Interviewer: The target is a bacterial dTTP/UTP pyrophosphatase, and the binder is a nanobody. Each chain is numbered sequentially.

Target: MNLDKTIILASNSPRRKELLTNLGIPFEVRLKEVDESYSPELVKAEVAEYLAAHKATAYQEDLQPNEVLITADTIVCLDDKVLNKPYDHAEATRMLTHLSGRSHEVYTGVCLMSTEKSLVFHDVTTVHFRELSRDEIDYYINNYKPFDKAGSYGAQDWLGMVGIERIEGSYFNVMGLPVHRLYEELLSF

Starting nanobody: QVQLQESGGGLVQAGGSLRLSCAASGSGIRRYIIGWYRQAPGKEREQVAGIYLGVLTAYADSVKGRFTISRDNDTVYLQMNSLKPEDTAVYYCAALKPNLLEIGQEYDYWGQGTQVTVSS

This is the structural model for those sequences.
């Protein structure tokens, strides 16, 4: 892919870096601290889109005319409740127990920003877990330590391999970027 | 279904300030881009500011550093500082559903406008 622009990824996520690399997009990483609070009235896609947009505002004054910033935020929703990153083993166990045998939604919000314009979009993927045993949950948490992941799991690791029965939507959206939509939007941005 | 009502216009001396309000209502109004336009006598409407998701903002070059757009719940504000006679215009609140924020877009819904007059 040949974009006549300098792409800035505002994420330290190894998964997002891998996804952009695999698209064949040269990019630089630029990081800033950003407040991740949001209004409690926001739900589902609104949360993801707001967080991506809010993150982007921290970089706005530093952008150069040929730069395109990419921010993203991924959330896991069970029913109407956002599942954050677990603080400890006990919380991770509770989250995976609640996800077990059920379906949930993963939303990733993305903001593209240049000095002239800003674009916000999201994607949603439904993930269906089979029933997970307590031993499987304990094994996963002890060996994979998913404390840096919303909902206490990653679709690309062991739990995704053994626990996910079906995915409706983009697998890559669950990894952290809806790359099919991102690719299309970068070409026209 | 989208309704926009401006308020806060008036007469002010050069160098002064005014704060315009836009009460916005309608299903899904929080996902709309809300913009402020103005139209001086004998001139075409021009967009001066826009806000999206309460945090993304854009400004026309003529007002950067002097005007600030913000949102509190369903009300969008335009704080206008260091006003000049050239800012005299009818100011309109407008709403647009697409997901791109850029100055000069065409907007789908419009308020009735509020007069701002800046005297020497």
């Amino acid at each position: 892919m040949n974009l006549d622009k300098t792409i800035i990824l505002a994420s330290n996520s190894p998964r997002r870096k891998e996804l952009l690399t695999n698209l064949g997009i040269p990019f630089e990483v630029r990081l800033k601290e950003v407040d991740e609070s949001y209004s409690p009235e926001l739900v589902k896609a609104e949360v993801a889109e707001y967080l991506a947009a809010h993150k982007a505002t921290a970089y706005q004054e530093d952008l150069q005319p040929n730069e395109v910033l990419i921010t993203a935020d991924t959330i896991v929703c069970l029913d109407d409740k956002v599942l954050n990153k677990p603080y400890d083993h006990a919380e991770a166990t509770r989250m995976l127990t609640h996800l077990s045998g059920r379906s949930h939604e993963v939303y990733t919000g993305v903001c593209l920003m240049s000095t002239e314009k800003s674009l916000v979009f999201h994607d949603v993927t439904t993930v269906h877990f089979r029933e997970l045993s307590r031993d499987e949950i304990d094994y996963y948490i002890n060996n994979y330590k998913p404390f840096d992941k919303a909902g206490s799991y990653g679709a690309q690791d062991w739990l995704g391999m053994v626990g996910i029965e079906r995915i409706e939507g983009s697998y890559f959206n669950v990894m952290g970027l809806p790359v099919h939509r991102l690719y299309e939007e970068l070409l026209s941005f | 279904q989208v309704q926009l009502q401006e308020s806060g216009g008036g007469l002010v001396q050069a160098g002064g300030s005014l704060r315009l309000s836009c009460a916005a209502s309608g299903s899904g109004i929080r996902r709309y881009i809300i913009g402020w336009y103005r139209q001086a006598p004998g001139k075409e409407r021009e967009q001066v500011a826009g806000i999206y998701l309460g945090v993304l903002t854009a400004y026309a070059d003529s007002v950067k550093g002097r005007f600030t757009i913000s949102r509190d719940n369903d009300t969008v504000y335009l704080q206008m500082n260091s006003l000049k006679p050239e800012d005299t215009a009818v100011y309109y609140c407008a709403a647009l559903k697409p997901n791109l924020l850029e100055i000069g877009q065409e907007y789908d819904y419009w308020g009735q406008g509020t007069q701002v007059t800046v005297s020497s």

Every structure and binding outcome discussed here is a computed estimate; nothing has been measured.

Interviewer: The first mutant combines L53M, L56M and L100F. How's predicted binding affected?

Designer: In the start, L53 packs against the target's E49 and V120, L56 against A53, C111 and S118, and L100 against K117 and L119. The predicted effect is negative, and large. Yet M53 still touches E49 and adds Y50, M56 reaches M113 and V120 as well, and F100 adds F189. Elsewhere, the binder's N99 loses its hydrogen bonds to V120. The local contacts don't explain so large a drop, and three mutations together can't be separated.

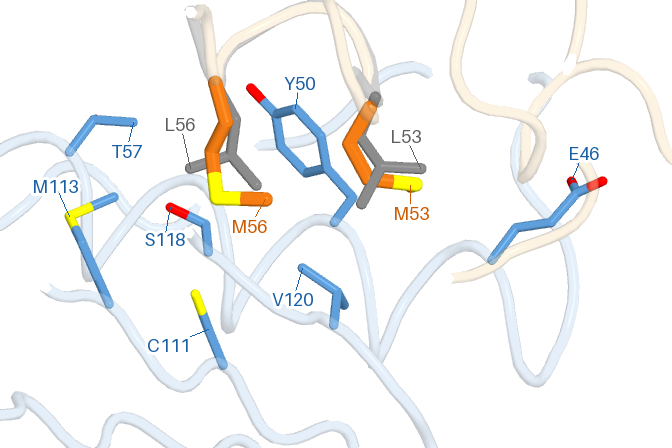
Close-up of L53M and L56M, with the old side chains gray, the new ones orange and target residues including Y50, M113 and V120 blue. Each close-up shows one of several predicted models, with close polar atoms joined by dashes; a bond that most other predictions lack is treated as absent in the text.

Interviewer: Next is L56S alone, on the same starting design. Can you tell me whether it improves or worsens binding to the target?

Designer: L56 sits in CDR2, touching A53 on a target helix and C111 and S118 on neighboring strands. The prediction is that L56S worsens binding greatly. The model finds no reliable placement for the mutant. Serine is small and polar, so it probably can't replace leucine's nonpolar contact, and here no other mutation shares the blame.

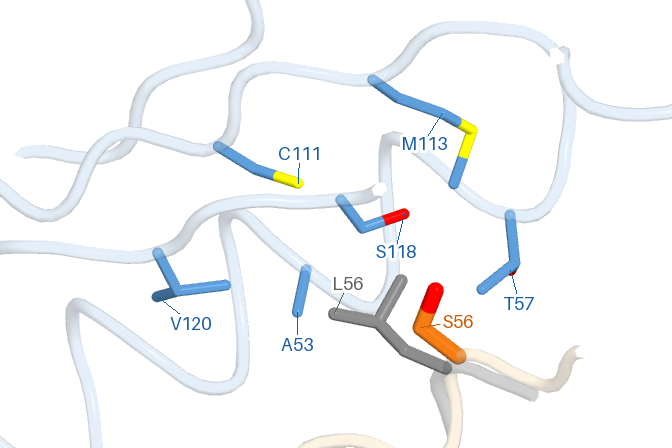
Close-up of L56S laid onto the earlier design's pose, near the target's A53, C111 and S118.

Interviewer: Report the expected outcome of Y52R, L53F and L56F together, relative to the current lead.

Designer: The lead is still the start, where Y52 packs on the target's V120, L53 on E49 and V120, and L56 on A53, C111 and S118. Binding is likely impaired, by a wide margin. The interface can't be placed with confidence, so there are no new contacts to interpret. One plausible contributor is the charged arginine replacing an aromatic ring beside nonpolar V120, but the two phenylalanines may matter as much.

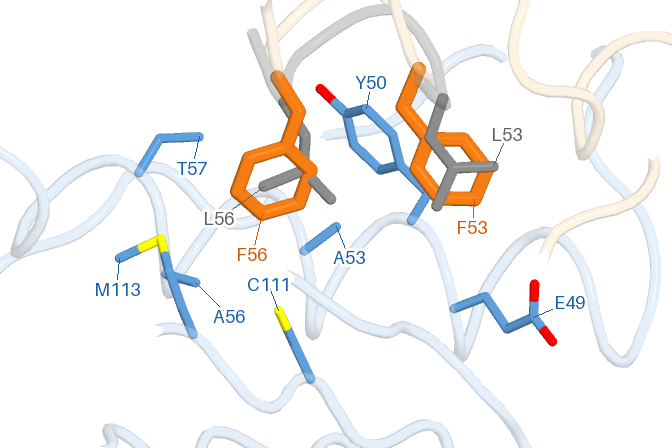
Close-up of L53F and L56F near the target's E49, Y50, A53 and C111.

Interviewer: Is it true that L53W, N99H and L100P would leave binding to the target unaffected?

Designer: Three sets of contacts are at stake: L53 with E49 and V120; N99 with L119 and V120, including hydrogen bonds to V120; and L100 with K117 and L119. No, predicted binding drops sharply. W53 actually gains, touching E46, E49, Y50, A53 and V120 and hydrogen-bonding to E49. But H99 only grazes S118, P100 keeps L119 alone, and the binder's E102 loses K117. The likely reading is that a larger aromatic contact at 53 doesn't make up for losses in CDR3.

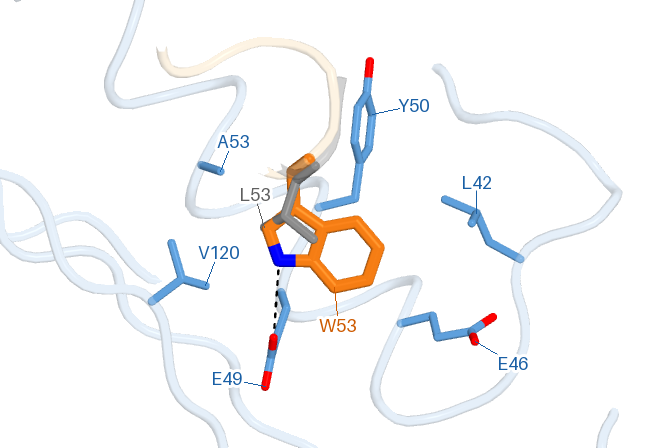
Close-up of L53W among the target's E46, E49, Y50, A53 and V120.

Interviewer: Now I34L, in CDR1. Does this mutation make the binder stick better?

Designer: I34 has no steady contact with the target. No, binding is predicted to stay roughly where it was, so the current lead stands. L34 makes no steady contact either. Isoleucine and leucine are both nonpolar and equal in size, which probably makes this a quiet swap.

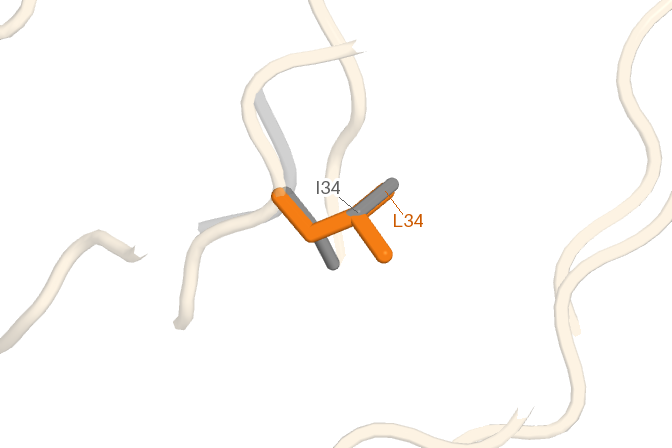
Close-up of I34L, with no target residue near enough to be drawn.

Interviewer: Is binding gained or reduced with L101H?

Designer: L101, in CDR3, contributes through its backbone, which hydrogen-bonds to the backbone of the target's S118. Binding is predicted to be reduced, and by a lot. H101 only brushes K117, and that backbone bond is gone. The binder's L56 also loses S118, and N99 loses its hydrogen bonds to V120. Putting a polar ring where a nonpolar chain was probably disturbs this stretch of the loop.

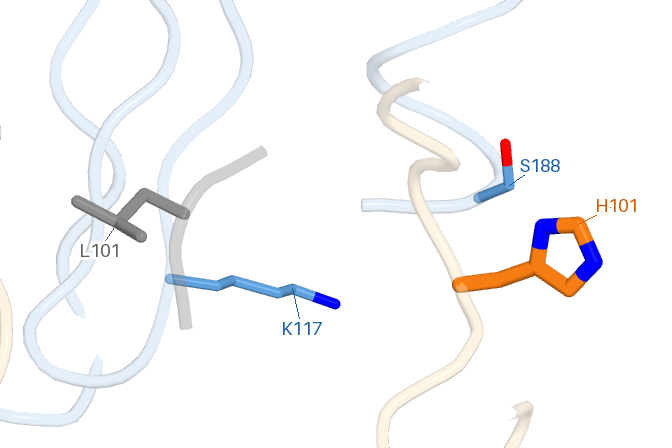
Close-up of L101H, the old binder laid onto the new pose, with the target's K117 and S188.

Interviewer: Y52R appeared earlier in a group. Alone on the current lead, how does it affect binding?

Designer: Y52 packs on V120, a nonpolar residue on a target strand. The predicted effect is negative, and large. R52 does form a salt bridge with the target's E49, but it no longer packs on V120, and N99 loses its hydrogen bonds to that residue. The new charge pair apparently doesn't repay the lost nonpolar contact.

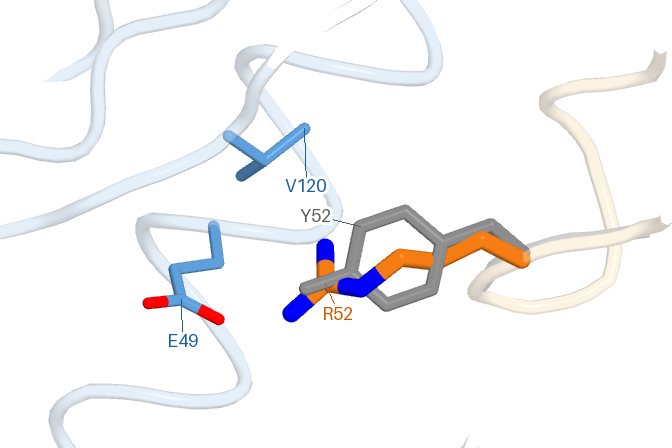
Close-up of Y52R beside the target's E49 and V120.

Interviewer: Can you tell me whether N99L improves or worsens binding?

Designer: N99 packs on L119 and V120 and bonds to the V120 backbone through both its own backbone and its side chain. N99L is predicted to worsen binding greatly. L99 sits loosely near S118, L119, V120, F121 and R181, with no hydrogen bond recorded. Leucine's side chain can't hydrogen-bond, which may be part of the cost.

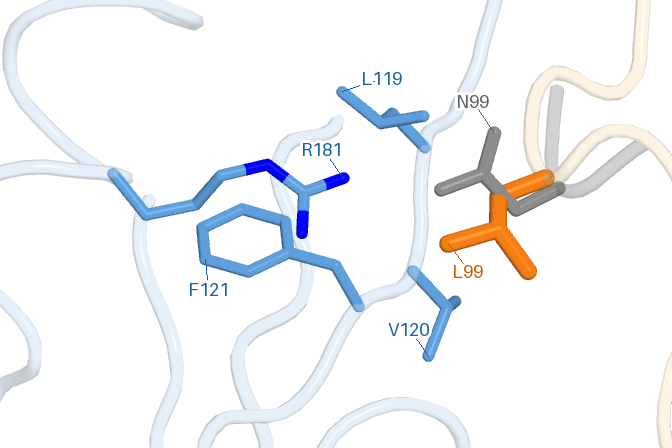
Close-up of N99L near the target's L119, V120, F121 and R181.

Interviewer: Report the expected outcome of L96I, L100T and E102R against the current lead.

Designer: L96 makes no steady target contact, L100 packs on K117 and L119, and E102 packs on K117. Binding is likely improved, and this mutant becomes the current lead. The contacts don't explain why. T100 keeps only K117, R102 touches the same lysine despite their like charges, I96 still touches nothing steadily, and N99 loses both its packing on L119 and its hydrogen bonds to V120. So losing those bonds needn't sink a design. The credit belongs to the group.

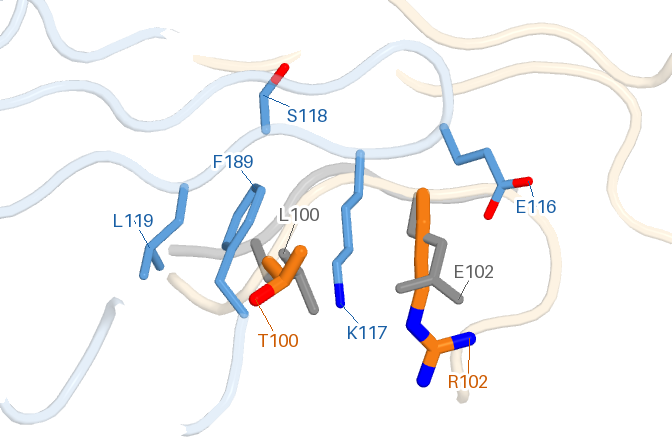
Close-up of L100T and E102R near the target's E116, K117 and L119.

Interviewer: On that new lead, would Y52R, V55T and L56Q leave binding unaffected?

Designer: Y52 still packs on V120, V55 on Y50 and A53 of the target helix, and L56 on A53, C111 and S118. No, binding is predicted to drop steeply. The model gives no dependable pose. All three mutations put polar or charged groups where nonpolar ones sat, a likely poor match for this patch, though their shares can't be separated.

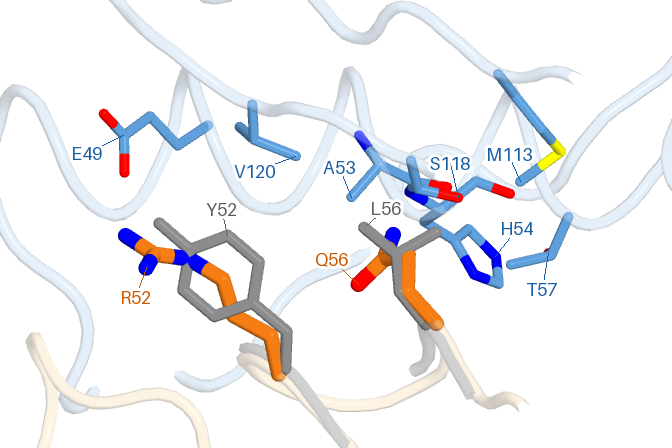
Close-up of Y52R and L56Q laid onto the earlier design's pose, with the target's E49, A53, S118 and V120.

Interviewer: Does the mutant with L56V, N99Y and T100A stick better to the target?

Designer: In the current lead, L56 packs on A53, C111 and S118, N99 lightly meets S118 and L119, and T100 packs on K117. No, binding is predicted to be much worse, again without a trustworthy pose. Valine is nonpolar but shorter than leucine, so it may fill the site at 56 less well. Y99 and A100 changed too, so that remains a guess.

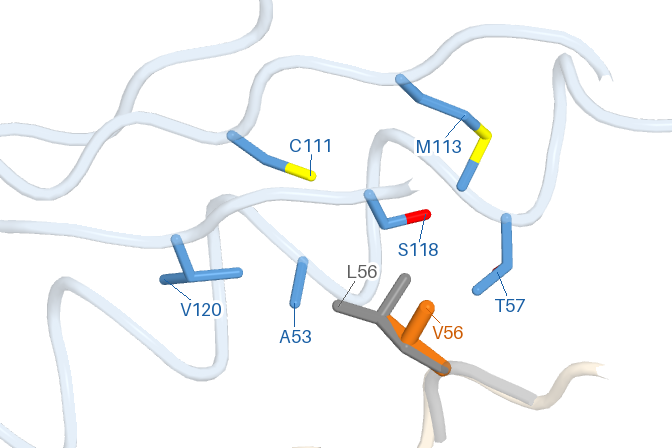
Close-up of L56V laid onto the earlier design's pose, near the target's A53, C111, M113 and S118.

Interviewer: Is binding gained or reduced with R31F, Y52M and L56F?

Designer: R31, in CDR1, forms a salt bridge with the target's E49; Y52 packs on V120, and L56 on A53, C111 and S118. Binding is predicted to be reduced, by a large margin. No pose is reliable enough to list new contacts. Phenylalanine has no charge to pair with E49, which may contribute, but the group doesn't isolate it.

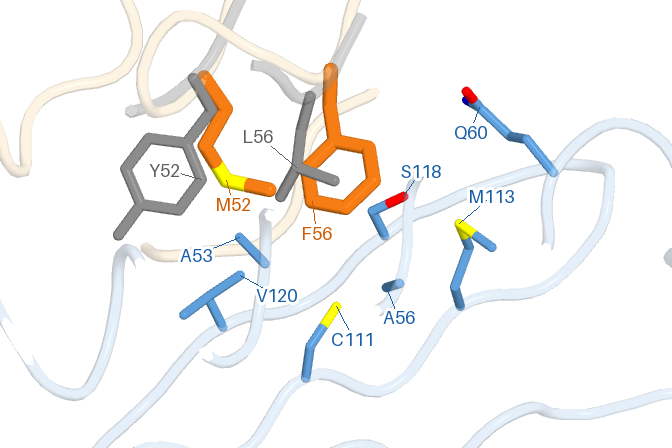
Close-up of Y52M and L56F near the target's A53, C111, S118 and V120.

Interviewer: How would L53T, V55E and L56Q affect binding?

Designer: These three CDR2 residues hold neighboring ground: L53 on E49 and V120, V55 on Y50 and A53, L56 on A53, C111 and S118. The predicted effect is strongly negative, and the model can't settle the interface. Swapping three nonpolar side chains for polar or charged ones likely strips this patch of its packing. Which swap costs most is unknown.

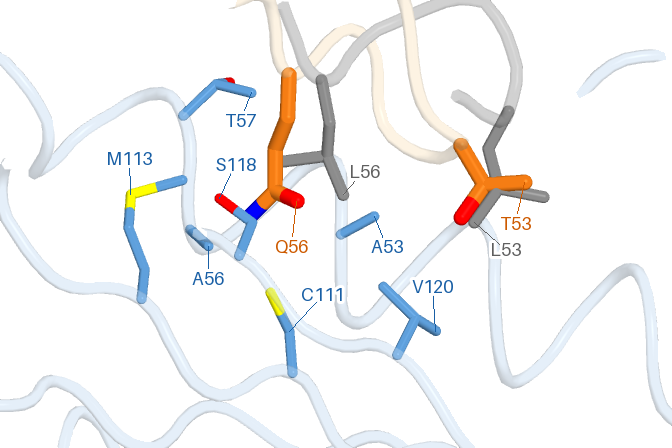
Close-up of L53T and L56Q laid onto the earlier design's pose, with the target's A53, C111, S118 and V120.

Interviewer: Can you tell me whether R30K improves or worsens binding?

Designer: In the current lead, R30 makes salt bridges with the target's E41 and E46. Neither; the prediction looks neutral, and the lead is unchanged. K30 keeps the bridge to E46 but not the one to E41, and L56 loses its touch on S118. Lysine carries the same positive charge, which probably preserves most of what matters here.

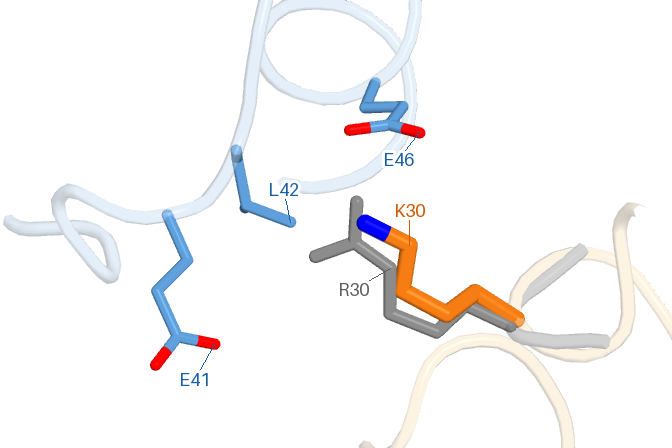
Close-up of R30K near the target's E41 and E46.

Interviewer: Report the expected outcome of Y32F, T100L and R102E together.

Designer: Y32 has no steady target contact, while T100 and R102 both pack on K117. Binding is likely impaired relative to the current lead, plainly though not drastically. That is surprising from the contacts: L100 adds L119, E102 still meets K117 with an opposite charge, and N99 regains its packing on L119 and a backbone hydrogen bond to V120. The contacts don't account for the loss, and the group doesn't reveal its source.

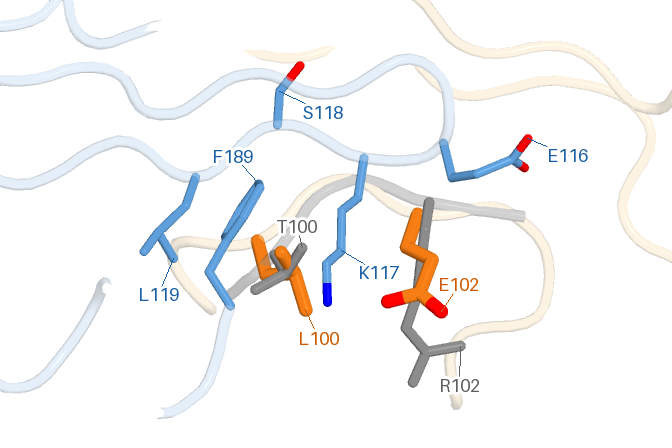
Close-up of T100L and R102E near the target's E116, K117 and L119.

Interviewer: Is it true that N99R would leave binding unaffected?

Designer: In the current lead, N99 makes only light contact with S118 and L119. No, binding is predicted to drop, a plain loss rather than a collapse. R99 packs on V120 and F121, and its backbone hydrogen-bonds to V120. But it also brings a positive charge close to the target's R181, and that repulsion is a likely cost.

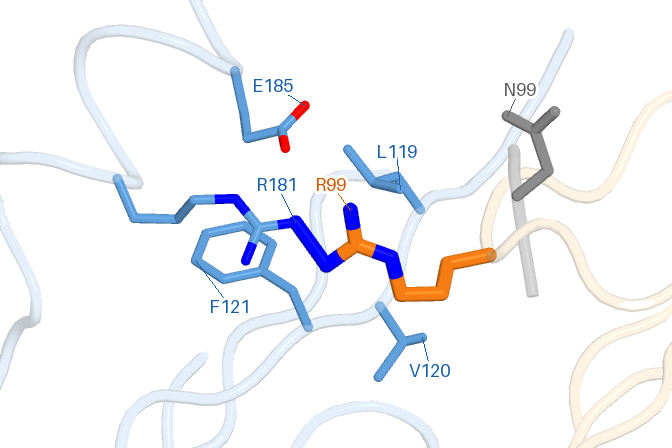
Close-up of N99R near the target's V120, F121 and R181.

Interviewer: Does combining Y52L, P98S and N99G make the binder stick better?

Designer: Y52 packs on V120, P98 has no steady target contact, and N99 only skims S118 and L119. Yes, predicted binding improves, and all three mutations carry forward into a new current lead. L52 keeps the V120 contact, G99 stays light on S118 and L119, and S98 touches nothing steadily; L56 gives up S118. Leucine is nonpolar like V120, so it plausibly suits position 52, but the gain belongs to the three together.

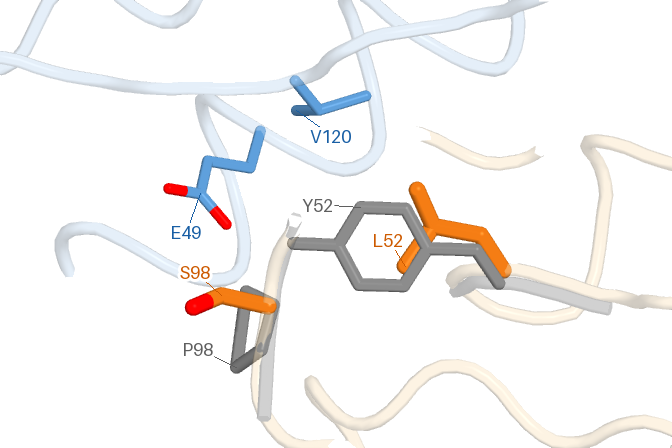
Close-up of Y52L and P98S, with the target's E49 and V120.

Interviewer: And T100L alone on that lead: is binding gained or reduced?

Designer: T100 packs on the target's K117. Binding is predicted to be gained, so this mutant takes the lead. L100 keeps K117 and adds L119. Leucine is larger and less polar than threonine, which likely favors the added contact with nonpolar L119. This time the mutation stands alone, so the predicted gain is its own on this background.

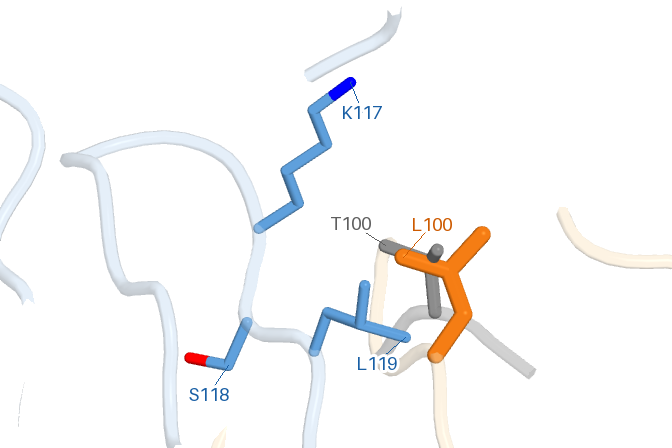
Close-up of T100L near the target's K117, S118 and L119.

Interviewer: Which design finishes best?

Designer: That last mutant, predicted to be far better than the start. It differs by Y52L, L96I, P98S, N99G and E102R; position 100 is leucine once more.

Final nanobody: QVQLQESGGGLVQAGGSLRLSCAASGSGIRRYIIGWYRQAPGKEREQVAGILLGVLTAYADSVKGRFTISRDNDTVYLQMNSLKPEDTAVYYCAAIKSGLLRIGQEYDYWGQGTQVTVSS

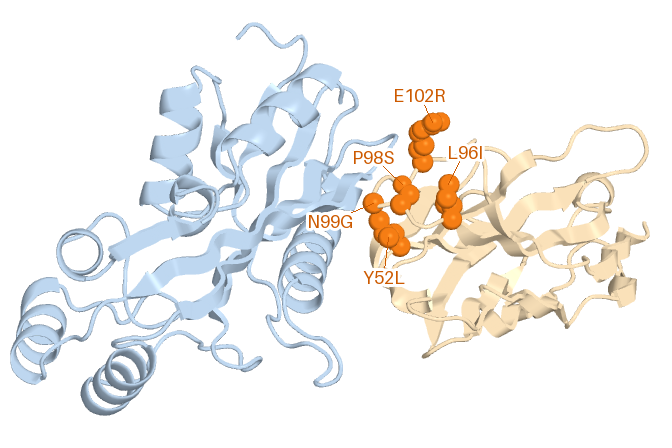
The whole final complex, with the target pale blue, the binder pale orange and the side chains that differ from the start as orange spheres.

Interviewer: So what does this target want from a binder?

Designer: The predictions favor a nonpolar CDR2 surface against the target helix around Y50 and A53 and the strands bearing C111, S118 and V120. Position 56 is the clearest case: keep leucine. Serine alone is far worse, and every group carrying methionine, phenylalanine, glutamine or valine there also falls far behind. At 52, favor a nonpolar side chain that packs on V120 and avoid arginine. Leucine arrives in a successful group, although methionine appears in a failed one. Keep L53 and V55 by default, since their replacements were tried only in groups that failed.

In CDR3, L100 should reach K117 and L119; it beats threonine when tested alone. Keep L101, because histidine there is predicted to be very costly. At 99, avoid leucine and arginine; glycine is promising, but its gain was shared. R102 belongs to the best design and glutamate to a weaker group, though the contacts don't explain that preference.

In CDR1, a positive charge at 30 suits the target's acidic E46, with lysine and arginine predicted to be about equal. R31 can pair with E49, but its importance was never isolated. The broader lesson is that a new salt bridge or a longer contact list doesn't guarantee a better prediction: Y52R and the L53W group both gained contacts and still lost badly.